Student: The target is a DUF397 domain-containing protein from Streptosporangiaceae: MVSQPSFHNALWEQSCTGGDCVEVAFRDGWVGLRDSKAGDDSPVLIFNHEEWDGFVTAIKSGQFDRPPL

The starting design is an 88-residue minibinder: SLEQRRIRRFIRMLTRAARAEDVAEGLREALEAAARSKSPFLRNVGRVGLNLLRKIRMEAKSKKEEKRLAKTFIKFLSILLNAVLAAQ

How does it sit?

Tutor: Binder helices 3 and 4 cover a hydrophobic patch that includes target L33, L45, F47, W52, F55 and I59. Binder K55 and K75 form salt bridges with target E51 and D35, respectively. All structures and outcomes here are computed, not measured.

Student: Binder R68 touches target P43 and hydrogen-bonds to the backbone of target D41. How does R68->A alter recognition?

Tutor: Predicted recognition improves, making this the baseline, the design that further mutations build on. Alanine keeps only the target P43 contact. Perhaps the hydrogen bond does not repay the cost of immobilising a long, flexible arginine.

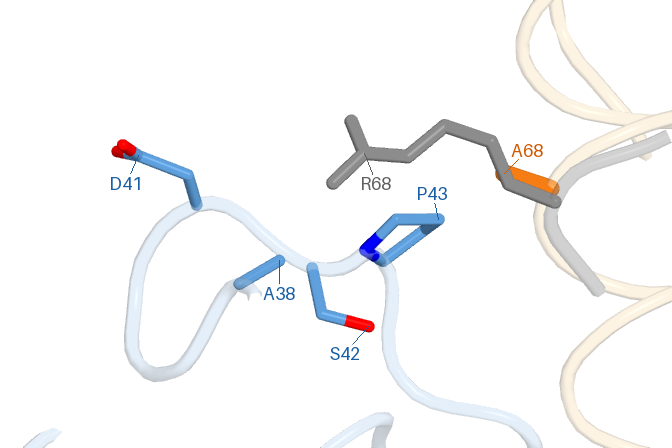
R68->A near target D41 and P43, with the old side chain gray, the new one orange and target residues blue. Throughout, dashed lines are the polar contacts of just the one model drawn; the description keeps to bonds found in a majority of the models.

Student: Binder F73 rests against target L45 and F55. Is F73->V neutral?

Tutor: No, it is predicted to be detrimental, so F73 stays. Valine only grazes target L45 and loses target F55, probably leaving the patch underfilled.

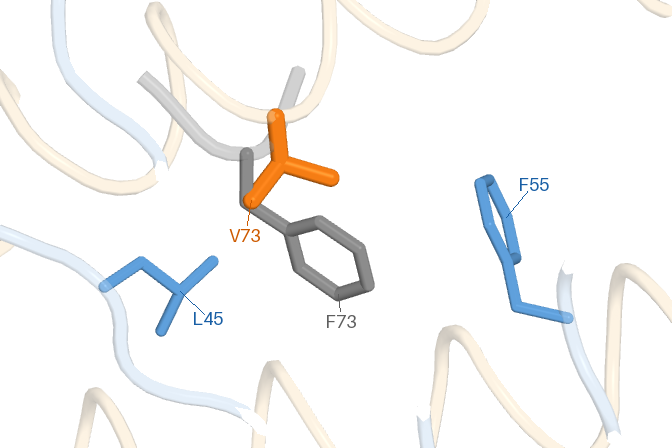
F73->V beside target L45 and F55.

Student: Binder E59 has no lasting target contact. Would you expect E59->Q to loosen the hold?

Tutor: Yes, the modelled hold loosens, so E59 stays. Glutamine hydrogen-bonds to the backbone of target V44, while packing is both gained and lost elsewhere. The contacts offer no clear explanation.

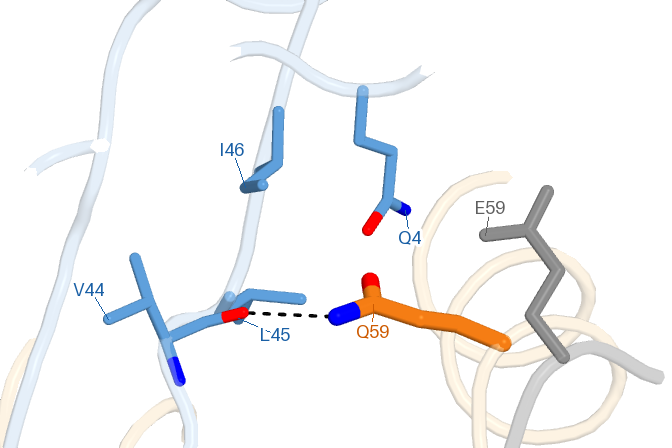
E59->Q near target V44, L45 and I46.

Student: Binder F76 touches target L33, F47, W52 and F55, binder S78 has no steady partner, and binder L80 meets target I59. Which way does binding move with F76->L, S78->K and L80->G?

Tutor: Upward in the prediction, and this becomes the baseline. L76 trades target F47 for target F64, K78 forms a salt bridge with target D20, and G80 skims target I59, S61 and F64. Less bulk and an added charge pair may seat helix 4 better, but no single mutation can take the credit.

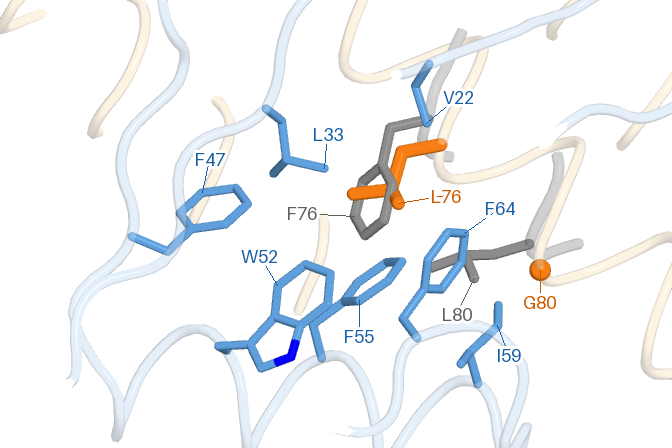
F76->L and L80->G among target L33, W52, F55, I59 and F64.

Student: Binder K55 now touches target E51, and binder T72 meets target L33 and R34. How do K55->Y and T72->W, with G80->V at that lightly touching glycine, alter recognition?

Tutor: Predicted recognition worsens greatly, and the baseline stands. No reliable pose emerges. All three side chains grow, so crowding is plausible.

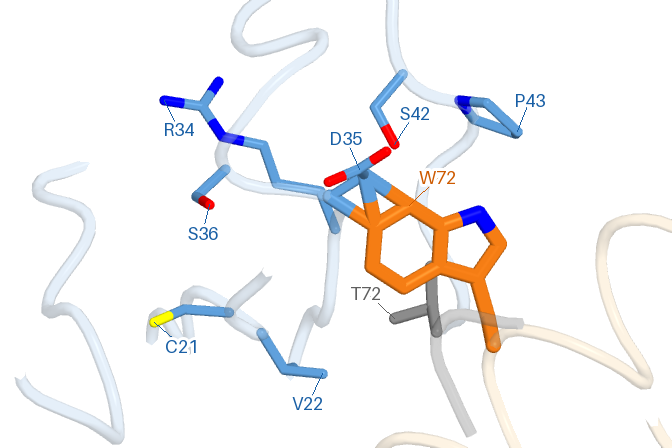
T72->W near target R34, D35 and P43.

Student: Binder K75 touches target D20 and V22 and pairs with target D35, close to the like-charged target K37. Binder I79 contacts target C16, T17, V22 and F64. Are K75->R, I79->N and G80->W together neutral?

Tutor: No, they are predicted to be highly detrimental and are dropped. The binder cannot be placed with confidence. Lost hydrophobic packing at 79 or added bulk at 80 could contribute.

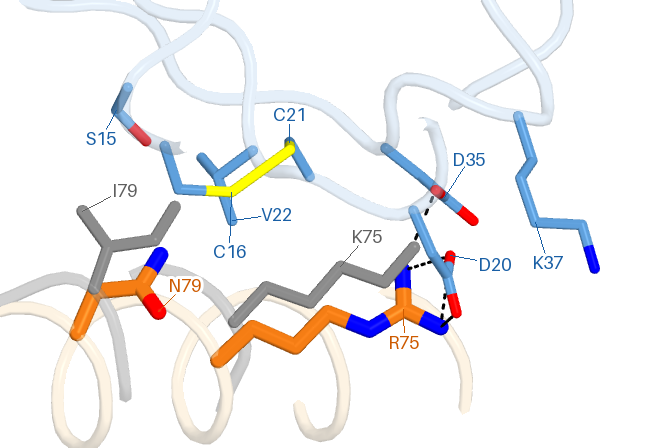
K75->R and I79->N near target C16, D20, V22 and D35.

Student: Binder A68 touches target P43, with I79 and G80 sitting as before. Would A68->W, I79->Y and G80->A loosen the hold?

Tutor: Yes, the predicted hold loosens sharply, so none is kept. Without a dependable pose, contacts cannot show which enlargement matters.

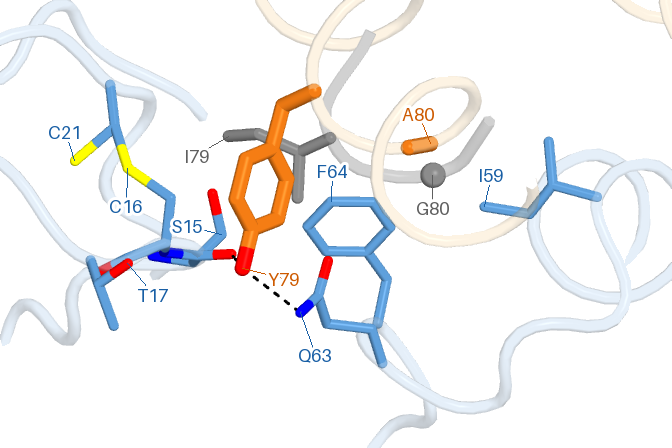
I79->Y and G80->A near target C16, T17, I59 and F64.

Student: Binder L52 touches target F47, E51 and F55, while binder K78 and I79 keep their partners. Which way does binding go with L52->Y, K78->R and I79->Y?

Tutor: Computed binding goes downward, leaving the baseline in place. Y52 hydrogen-bonds to the backbone of target I46, R78 retains the bridge to target D20, and Y79 hydrogen-bonds to target S15 and Q63. However, binder T72 loses target L33 and binder L76 loses target W52. The new polar contacts may not make up for that packing.

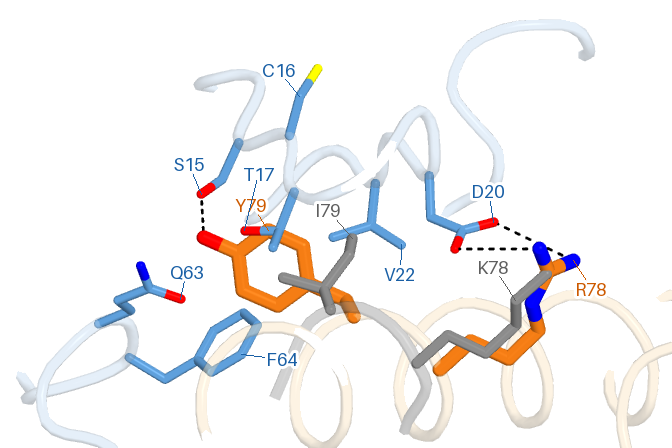
I79->Y and K78->R near target S15, D20 and Q63.

Student: Binder K55 lies against target E51. How does K55->W alone alter recognition?

Tutor: Recognition is predicted to become far worse, so lysine stays. There is no trustworthy pose, but a bulky, uncharged ring probably suits this acidic neighbour poorly.

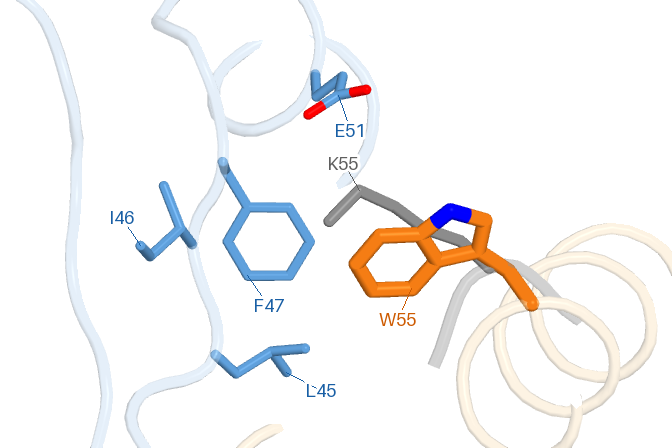
K55->W near target I46, F47 and E51.

Student: Binder A68 contacts only target P43. Is the reversal A68->R neutral?

Tutor: No, it harms predicted binding, and alanine stays. Arginine regains its hydrogen bond to the backbone of target D41, yet as in the first trial, that bond seems not to be worth the longer side chain.

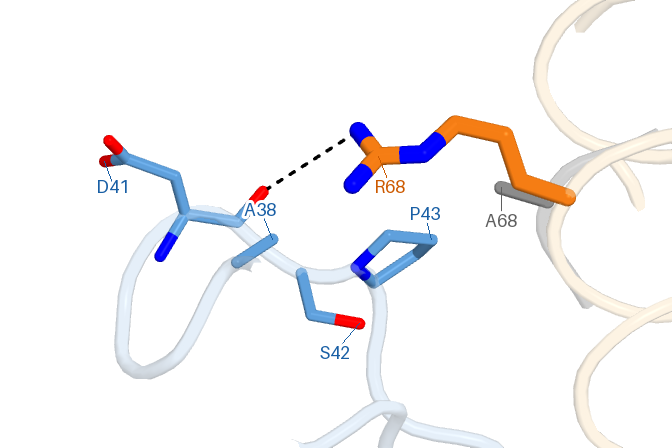
A68->R beside target D41 and P43.

Student: Would K55->R, keeping the positive charge beside target E51, loosen the hold?

Tutor: Yes, the modelled hold is far looser, so it is rejected. Arginine forms a salt bridge with target E51 and hydrogen-bonds to the backbone of target I46, while binder I79 loses target C16. These contacts do not explain so large a drop, but charge alone appears insufficient.

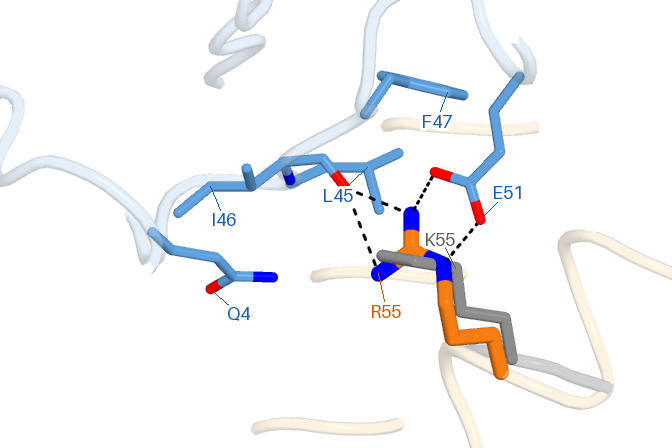
K55->R beside target I46 and E51.

Student: Binder L52 still meets target F47, E51 and F55. Which direction does binding take with L52->Y alone?

Tutor: Downward in the prediction, so the baseline holds. Tyrosine gains target L45 and a hydrogen bond to the backbone of target I46, but gives up target F55, which may be the more valuable contact.

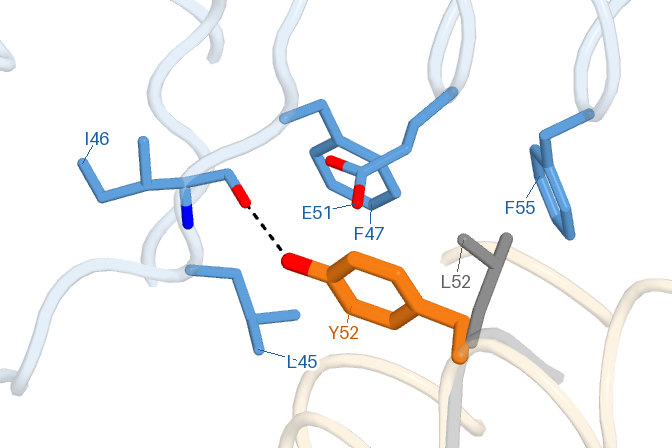
L52->Y among target L45, I46, F47 and F55.

Student: From those same leucine contacts, how does L52->I alter recognition?

Tutor: Predicted recognition improves, and I52 joins the baseline. It keeps target F47 and F55 and leaves target E51, while binder V48 regains target F55. Branching nearer the backbone may fit this aromatic surface better.

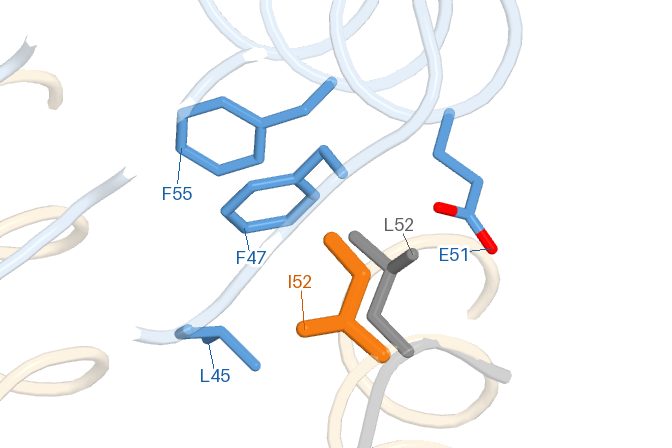
L52->I beside target F47, E51 and F55.

Student: Binder T72 touches target L33 and R34, binder K75 meets target D20, V22 and D35, and binder G80 just brushes target I59. Are T72->R, K75->N and G80->Y together neutral?

Tutor: No, predicted binding suffers badly, and they are discarded. No convincing pose is found. Asparagine cannot keep the salt bridge to target D35, though either larger residue could also interfere.

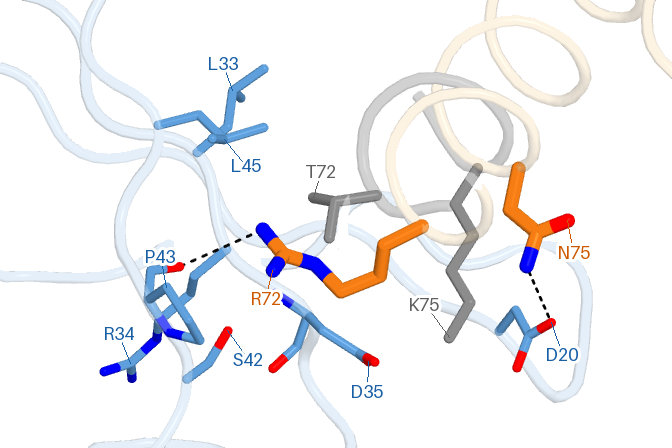
T72->R and K75->N near target D20, L33, R34 and D35.

Student: Binder L77, L81 and N82 touch target F55, I59 and T17, respectively. Would L77->P, L81->M and N82->D loosen the hold?

Tutor: Yes, the computed hold loosens greatly, and the baseline remains. P77 still meets target F55, M81 scarcely reaches target I59, and D82 hydrogen-bonds to target T17. The binder shifts, losing contacts with target V22, L33 and S61. Proline may distort helix 4, although this trial does not isolate it.

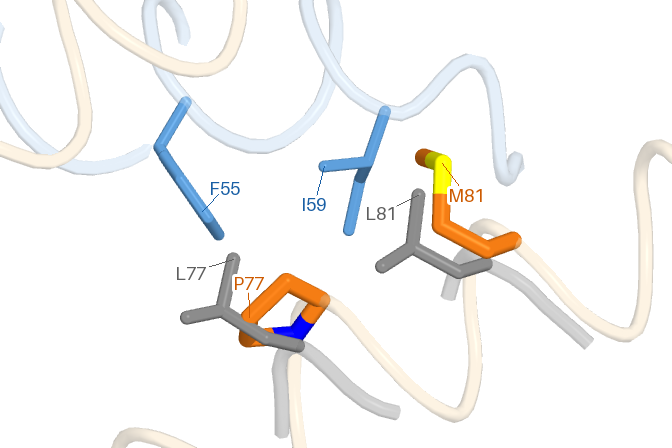
L77->P and L81->M beside target F55 and I59.

Student: Binder K55 now touches target L45, bonds to the backbone of target I46 and pairs with target E51. Binder L76 contacts target L33, W52 and F55. Which way does binding move with K55->W, L76->A and G80->V?

Tutor: Steeply downward in the prediction, so none carries forward. No pose is reliable. K55->W is already damaging alone and may suffice, though alanine could also leave a hydrophobic gap.

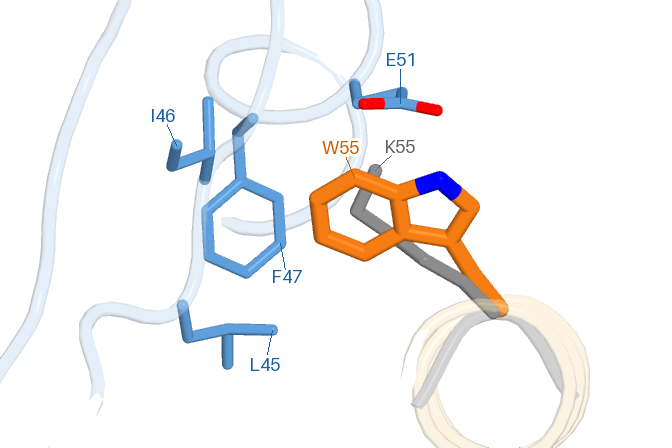
K55->W near target L45, I46 and E51.

Student: Binder G80 hardly reaches target I59. How does G80->Y by itself alter recognition?

Tutor: Modelled recognition becomes much worse, so glycine stays. Tyrosine lies against target F55 and I59, and added contacts do not explain the loss. Possibly the ring hinders close seating of helix 4.

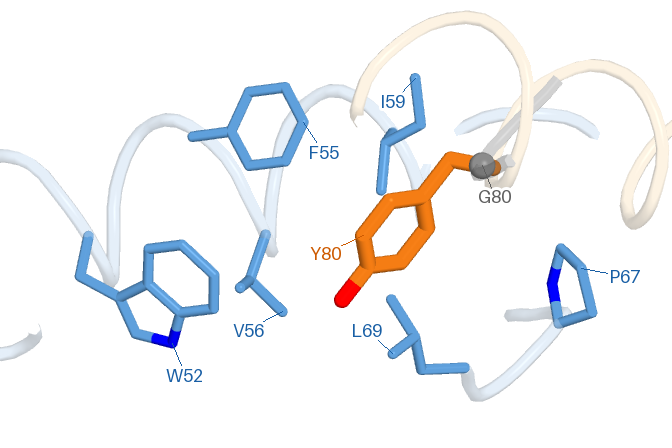
G80->Y near target W52, F55 and I59.

Student: Which design is best overall?

Tutor: The one carrying L52->I, R68->A, F76->L, S78->K and L80->G: SLEQRRIRRFIRMLTRAARAEDVAEGLREALEAAARSKSPFLRNVGRVGLNILRKIRMEAKSKKEEKALAKTFIKLLKIGLNAVLAAQ

Its predicted binding is far better than the start's, and its interface is modelled with confidence.

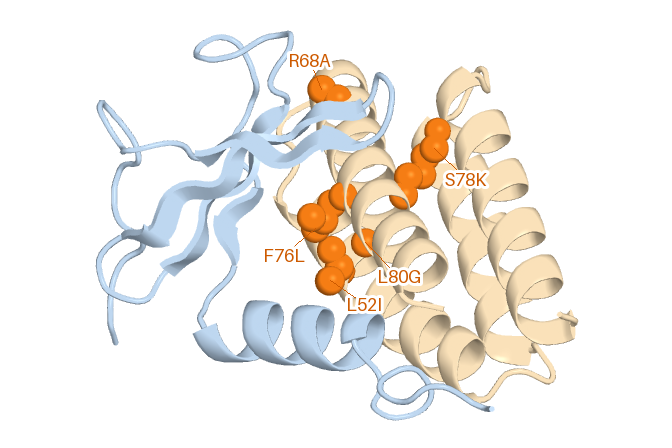
The final complex, with the target pale blue, the binder pale orange and side chains that differ from the start as orange spheres.

Student: What does this target want from a binder?

Tutor: The predictions favor closely fitted hydrophobic side chains around target F55: binder V48, I52, F73, L76 and L77, with binder I79 against target C16, T17 and V22. Around these, binder lysines 55, 75 and 78 pair with target E51, D35 and D20. On the binder, alanine is preferred to arginine at 68, and glycine suits 80, though its gain is seen only alongside L76 and K78.

The predictions disfavor valine at binder position 73, glutamine at 59, tyrosine at 52 or 80, arginine or tryptophan at 55, and probably proline within helix 4. Extra hydrogen bonds repeatedly accompany weaker predicted binding, so fit appears to matter more than added contacts.